How does a small helical binder grip a surface that mixes oily side chains with charged ones? It must cover the nonpolar patches without stranding a charge away from water or a partner. Our target, the sigma-70 factor of DNA-directed RNA polymerase from Cellvibrionaceae, poses this problem.

Target: MDNTVVDSLIRAAQEGDATAFNDLLVAHYDRIYACAFRFCGEVATAEDITQQVCIKLADSLEQFRFDSAFTTWLYRVVVNCAIDWQRKHDKHRLNSSDCHLGEGHAEEPSLIGGESHGEAVVTLMQLLTLMDSMGSGFKETVLLVFGEGFTHFEAAQILEVKETTVSWRIHEVRKRVKAMGVLSV

Starting binder, 63 residues: RDALRRLEERMASGDISEEEWDEIVRELKRMIIEAPDGSDESDRVYDAFLRFLVLMRPALARQ

Computed backbone of the complex, before any changes:
Amino acid sequence: MDNTVVDSLIRAAQEGDATAFNDLLVAHYDRIYACAFRFCGEVATAEDITQQVCIKLADSLEQFRFDSAFTTWLYRVVVNCAIDWQRKHDKHRLNSSDCHLGEGHAEEPSLIGGESHGEAVVTLMQLLTLMDSMGSGFKETVLLVFGEGFTHFEAAQILEVKETTVSWRIHEVRKRVKAMGVLSV
Amino acid sequence: RDALRRLEERMASGDISEEEWDEIVRELKRMIIEAPDGSDESDRVYDAFLRFLVLMRPALARQ
Repeated sequence: MDNTVVDSLIRAAQEGDATAFNDLLVAHYDRIYACAFRFCGEVATAEDITQQVCIKLADSLEQFRFDSAFTTWLYRVVVNCAIDWQRKHDKHRLNSSDCHLGEGHAEEPSLIGGESHGEAVVTLMQLLTLMDSMGSGFKETVLLVFGEGFTHFEAAQILEVKETTVSWRIHEVRKRVKAMGVLSV
Repeated sequence: RDALRRLEERMASGDISEEEWDEIVRELKRMIIEAPDGSDESDRVYDAFLRFLVLMRPALARQ
């Protein structure tokens, strides 16, 4: 989509044009969904986060001031929605054992959909667990830089941190992945 | 070097089976074992590994 066309859609949507807002969402839906999915790993959850992003955009698009790339601002909304979702589900998980019903049996049943597959999936889950254990900021930094391909500077703008903070987080993740031996056979 | 670049080209194809993802992970693990600790080569392999795994999530979830 041409930069001039995107800017025109944004301005019309800011003025209340529902067709322009819908066109803007349609143009960005796949990237919003893909980003949300990278945070949660589940289709239904990614759809829920994407819906929250759409609602938030409708409420806050008039605040976009064209002093940054629209995609930078958009990803800030996506990341914040995903973090809010994760915080809510972490709290629910701590208060309830039913989110771990398979856990109540200690071993995963062979009937779970990811059965017999795949060293890649297991390694991904280990990586996600590691990043969740490192605290806030690490998972979103890795996902923006490596998943979306943002530079450290661009990710820093989205996360509202210093570029050196992004670089430090990436360095720490490398150290922890190496220390865990996840990639050692 | 050429092995890592070829691997990234496979990832860019966009139509990667679950078995191919497993092969890529095994190759990345081999490269890490062979890379000198603390080298620029080691860092590049870890970065490719993180990129690969993050990209893999959406591909596996699309049904």

All structures and binding effects here are model predictions, and experiments might disagree. Every substitution is in the binder, made on the best design so far, the current lead.

## Variant 1

What do Phe49Arg, Leu50Val and Leu55His do to helix 3?

Result: The variant scores far below the starting design, with no reliable placement on the target. Originally, Phe49 touches the target's Thr123 and Val177, and Leu50 its Leu127, Phe146 and Val173. Adding charge and removing bulk in this oily patch are plausible causes.

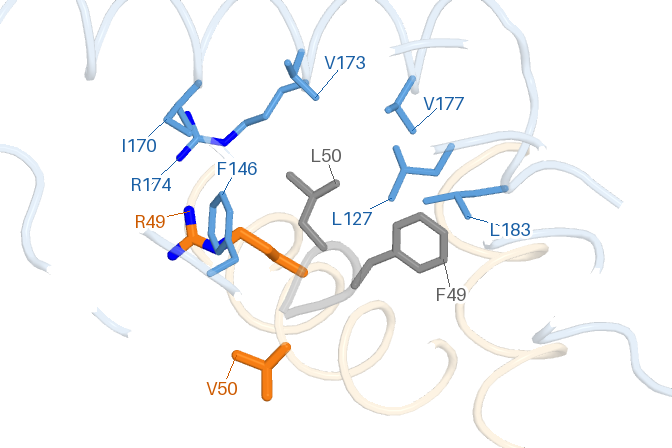
Phe49Arg and Leu50Val, overlaid on the earlier pose near Leu127, Phe146 and Val177 (old side chains gray, new orange, target blue). Here and below, any dashes link polar atoms that lie close in one sampled model; the text follows the consensus of the predictions, so the two can differ.

## Variant 2

How about Tyr46Val, Leu50Ile, Arg57Gln and Arg62His?

Result: Predicted binding is far stronger, making this the current lead. Val46 keeps tyrosine's partners, while Ile50 shifts toward the target's Val177. Gln57 retains the hydrogen bond to the backbone of the target's Arg38, perhaps usefully removing a positive charge beside it. His62 makes no lasting contact. No single substitution can take the credit.

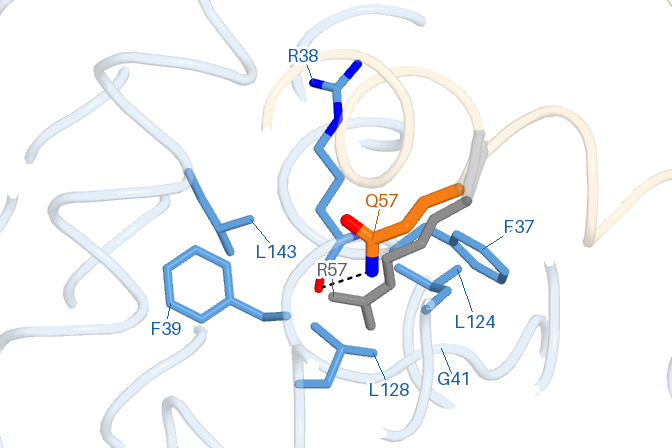
Arg57Gln near the target's Phe37, Arg38 and Leu124.

## Variant 3

What follows from Asp47Gly, Leu53Ala, Leu55Asp and Leu60Asn?

Result: The variant is predicted to bind worse. Gly47 loses the salt bridge to the target's Arg174, Ala53 hardly reaches its Leu124 and Leu127, and Asn60 leaves its Val121. A new bridge from Asp55 to the target's Arg38 apparently cannot compensate.

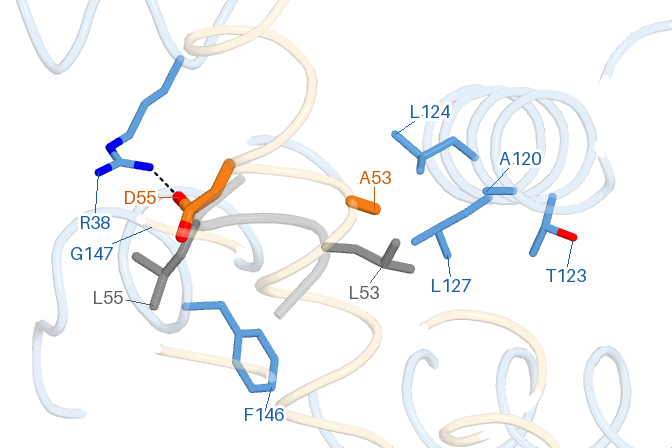
Leu53Ala and Leu55Asp with the target's Arg38, Leu124 and Leu127.

## Variant 4

And if Leu53Ala comes with Phe49Tyr and Pro58Glu?

Result: We expect a weaker binder. Tyr49 trades the target's Met180 for Leu127, and Glu58 forms a salt bridge with its Arg38. Ala53 again loses leucine's packing, making it a recurring suspect.

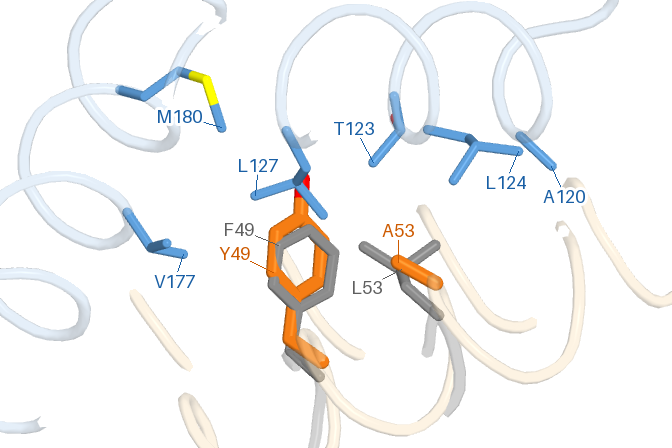
Phe49Tyr and Leu53Ala near the target's Thr123, Leu127 and Val177.

## Variant 5

What happens with Arg51Gln, Leu53Tyr and Val54Ile?

Result: This scores below the current lead. Gln51 swaps packing on the target's Phe146 for a hydrogen bond to its backbone, and Ile54 gains contact with that ring. Tyr53 reaches the target's Leu128 and Met131 but leaves Thr123; its polar tip may suit these oily neighbours poorly.

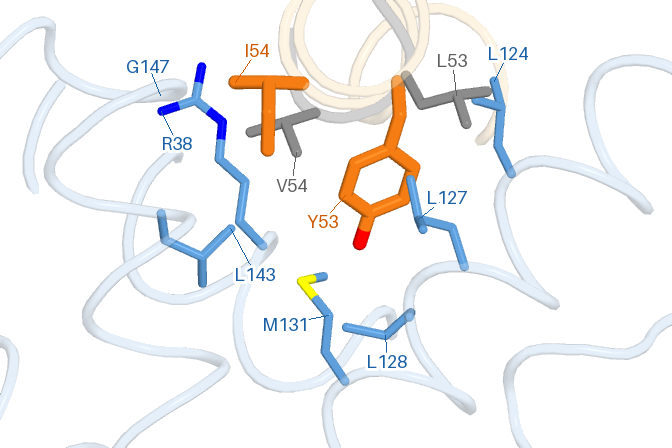
Leu53Tyr and Val54Ile among the target's Arg38, Leu127 and Met131.

## Variant 6

What does Pro58Trp do alone?

Result: Predicted binding is about the same, so the current lead stays. Proline only grazes the target's Phe37 and Arg38, whereas tryptophan lies against its Tyr33 and Ala34. New contact need not bring a gain.

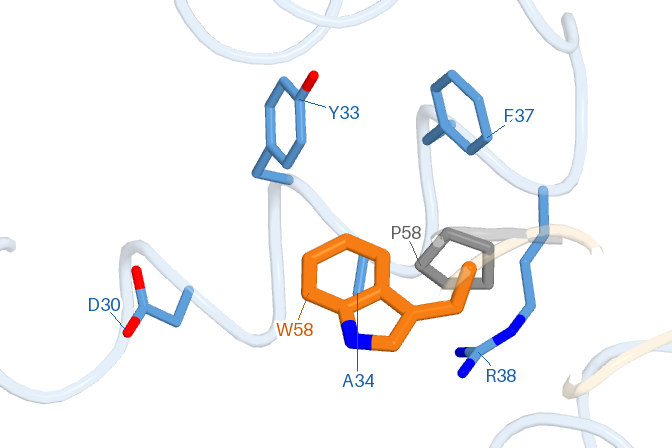
Pro58Trp beside the target's Tyr33, Ala34 and Phe37.

## Variant 7

How does helix 2 respond to Trp21Leu, Asp22Ile, Lys29Arg and Ile32Asp?

Result: The design is predicted to bind far worse. Ile22 cannot make aspartate's hydrogen bonds to the backbone of the target's Glu119 and Ala120. Arg29 loses lysine's links to its Glu119 and Thr123, and Asp32 leaves its Lys178. Position 21 stays marginal. The helix finds other partners, which seem poor replacements.

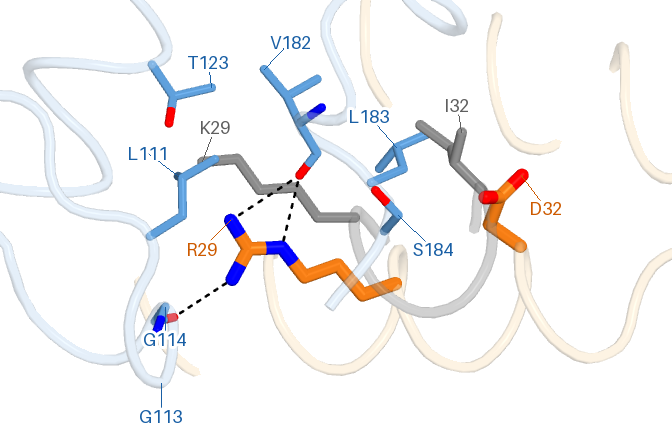
Lys29Arg and Ile32Asp with the target's Gly114, Val182 and Leu183.

## Variant 8

What about Pro58His?

Result: It scores level with the current lead, which stays. Histidine adds a hydrogen bond to the target's Arg38, while the binder's Leu60 loses the target's Val121. The two effects may cancel.

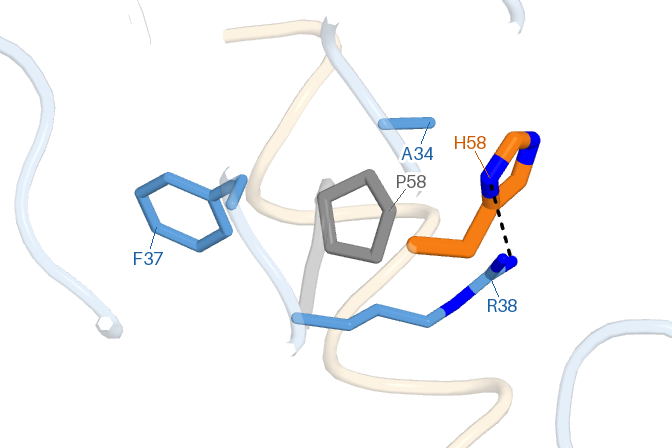
Pro58His near the target's Phe37 and Arg38.

## Variant 9

What comes of Arg26His, Ile50Phe, Arg51Ile and Gln57Phe?

Result: Predicted binding is far weaker. Both phenylalanines touch more of the target, and Ile51 stays on its Phe146. However, His26 loses the salt bridge to the target's Glu119, and Phe57 the hydrogen bond to its Arg38 backbone. Those losses, or crowding by the rings, could be responsible.

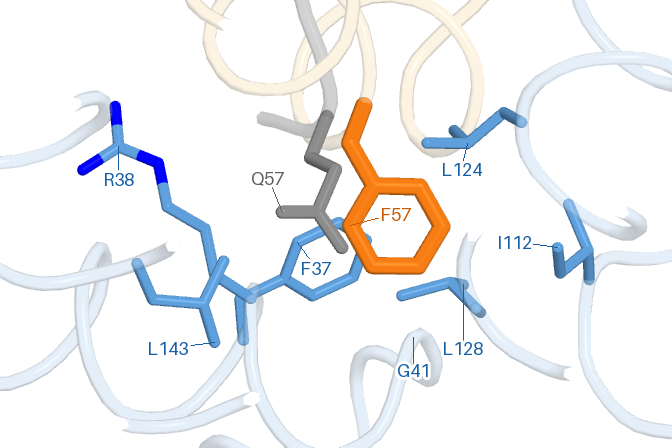
Gln57Phe among the target's Phe37, Arg38 and Leu124.

## Variant 10

Does Arg51Lys matter?

Result: Predicted binding hardly changes, and arginine stays. Lysine keeps the positive charge but only brushes the target's Phe146, so close packing here seems dispensable.

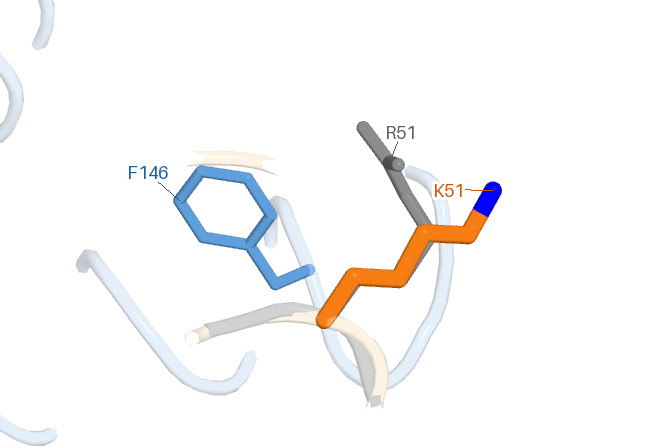
Arg51Lys beside the target's Phe146.

## Variant 11

And Arg51Ile by itself?

Result: This is expected to be a weaker binder. Isoleucine rests against the target's Phe146 just as arginine does, so contacts do not explain it. Given lysine's outcome, a long, positive side chain may be what counts.

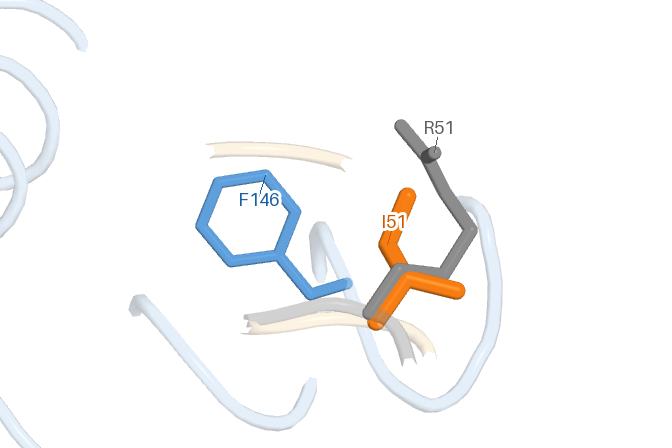
Arg51Ile beside the target's Phe146.

## Variant 12

What if Gln57Ala and Pro58Ile join Arg51Ile?

Result: The combination scores below the current lead. Ala57 keeps the target's Leu124 but loses the hydrogen bond to its Arg38, which Ile58 now touches. Arg51Ile alone could account for the decline.

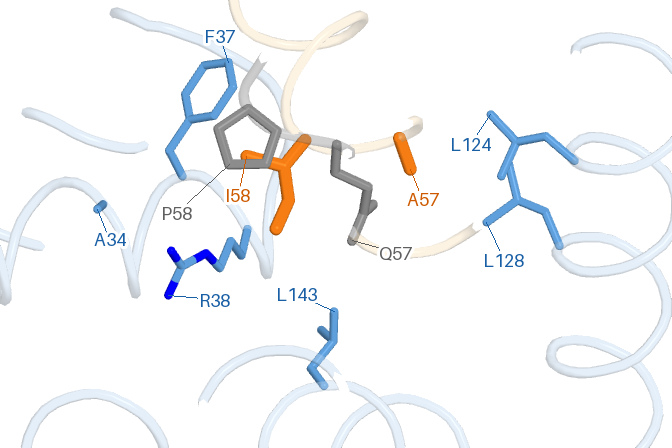
Gln57Ala and Pro58Ile near the target's Arg38 and Leu124.

## Variant 13

How do Asp15Gly, Met56Val and Pro58Trp fare together?

Result: The variant is predicted to bind better and becomes the current lead. Loop position 15 stays off the target. Val56 grazes the target's Leu124, where methionine had no steady contact, and Trp58 leans on its Arg38. Since Pro58Trp alone was neutral, the other substitutions probably contribute, though their contacts explain little.

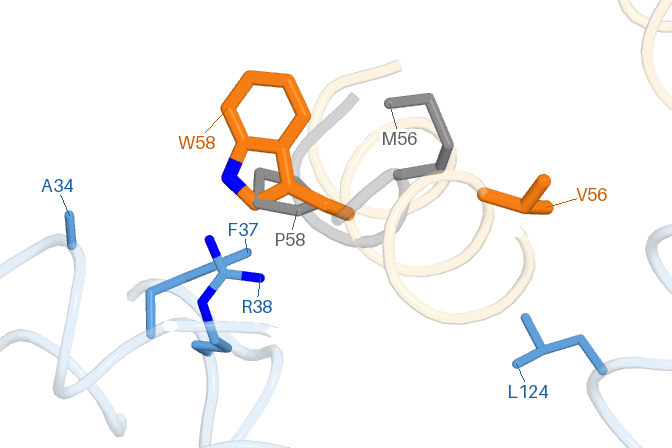
Pro58Trp and Met56Val with the target's Arg38 and Leu124.

## Variant 14

What do Asp22Glu, Asp47Phe and Arg51Tyr bring?

Result: The design scores far below the current lead, and its position on the target is uncertain. Phe47 cannot pair with the target's Arg174, Tyr51 removes the charge near its Phe146, and the longer Glu22 may miss the backbone that aspartate holds. Any could contribute.

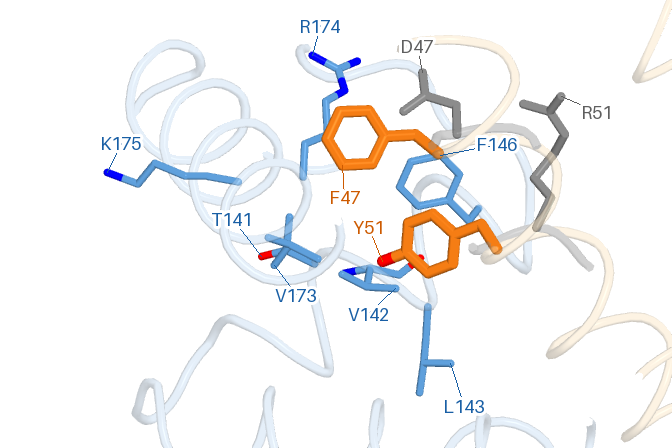
Asp47Phe and Arg51Tyr, overlaid on the earlier pose near the target's Phe146 and Arg174.

## Variant 15

What is the effect of Phe49Leu?

Result: Predicted binding is essentially unchanged, and phenylalanine stays. The ring covers the target's Thr123, Val177 and Met180, while leucine just skims Val177. A smaller nonpolar residue apparently suffices.

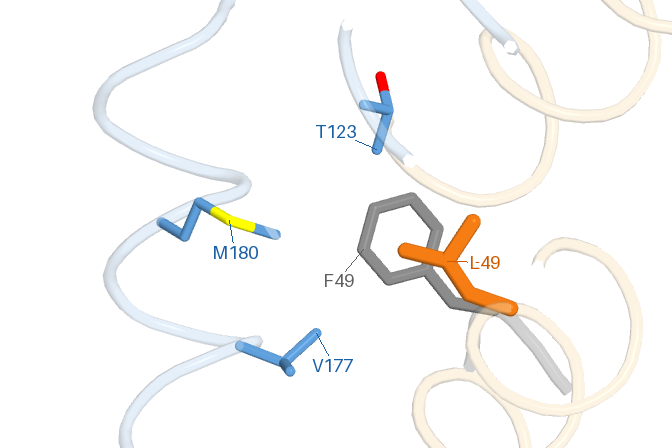
Phe49Leu near the target's Thr123, Val177 and Met180.

## Variant 16

What does Val54Ile do on its own?

Result: Predicted binding is stronger, and this becomes the current lead. Isoleucine keeps the target's Phe146 and Gly147 and exchanges Leu143 for Arg38. The binder's Asp43, Gln57 and Trp58 also gain contacts, suggesting that the extra carbon reseats the helix. In variant 5, other substitutions or the earlier background may have masked this benefit.

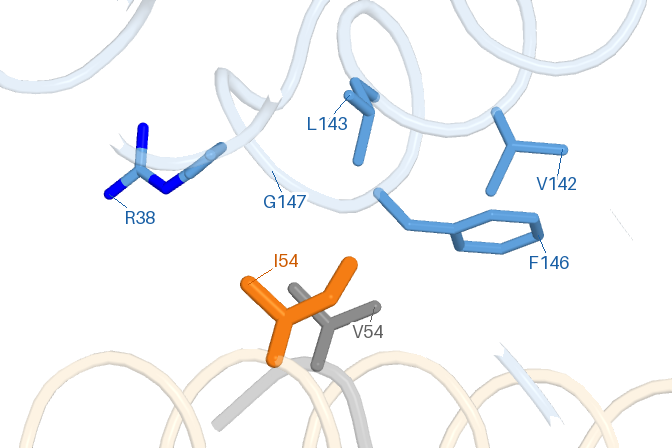
Val54Ile among the target's Arg38, Phe146 and Gly147.

## Variant 17

What happens with Lys29Glu, Pro36Ile and Asp43Gln?

Result: We expect a far weaker binder, and no dependable complex emerges. Glu29 replaces a salt bridge to the target's Glu119 with likely repulsion, and Gln43 lacks the charge that pairs with its Arg174. Ile36 may also loosen the loop near the target's Lys178.

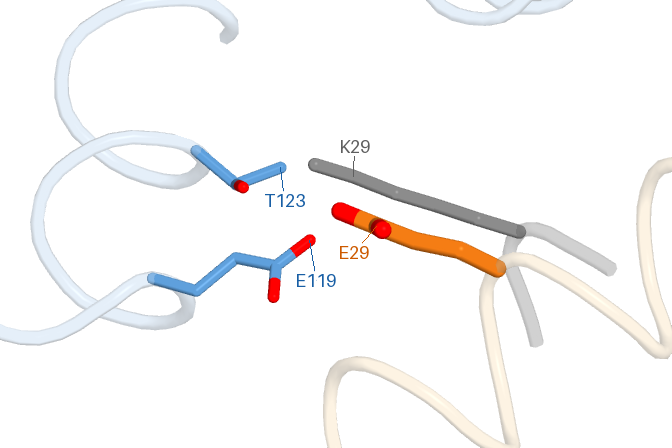
Lys29Glu, overlaid on the earlier pose beside the target's Glu119 and Thr123.

## What the target wants

The best design is variant 16, predicted to bind far better than the start. It carries Asp15Gly, Tyr46Val, Leu50Ile, Val54Ile, Met56Val, Arg57Gln, Pro58Trp and Arg62His.

Final binder: RDALRRLEERMASGGISEEEWDEIVRELKRMIIEAPDGSDESDRVVDAFIRFLILVQWALAHQ

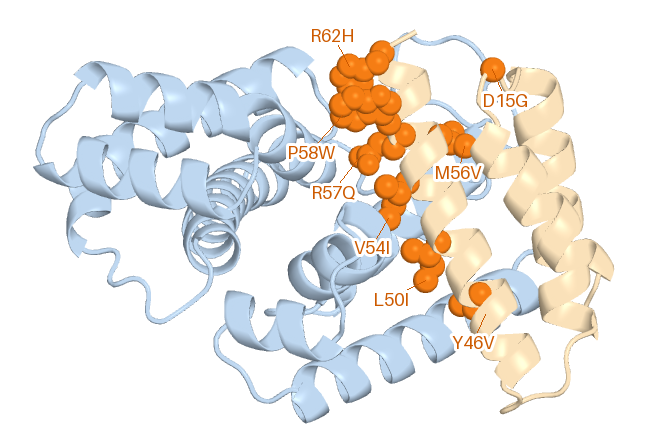
The final complex, target pale blue and binder pale orange, with changed side chains as orange spheres.

The predictions favor medium-sized nonpolar side chains along the binder's helix 3: Val46, Ile50, Leu53 and Ile54 cover the target's Leu124, Leu127, Phe146 and Val177. Position 49 accepts phenylalanine or leucine, and 51 arginine or lysine. Neutral Gln57 sits by the target's Phe37, while position 58 tolerates proline, histidine or tryptophan.

Around this core, they favor matched polar partners. The binder's Asp22 holds the backbone of the target's Glu119 and Ala120, Arg26 and Lys29 pair with its Glu119, and Asp43 and Asp47 with its Arg174. These roles are inferred from grouped substitutions.

The predictions argue against isoleucine at 51 and, less directly, against alanine or tyrosine at 53, arginine at 49, and giving up those polar pairs for extra packing.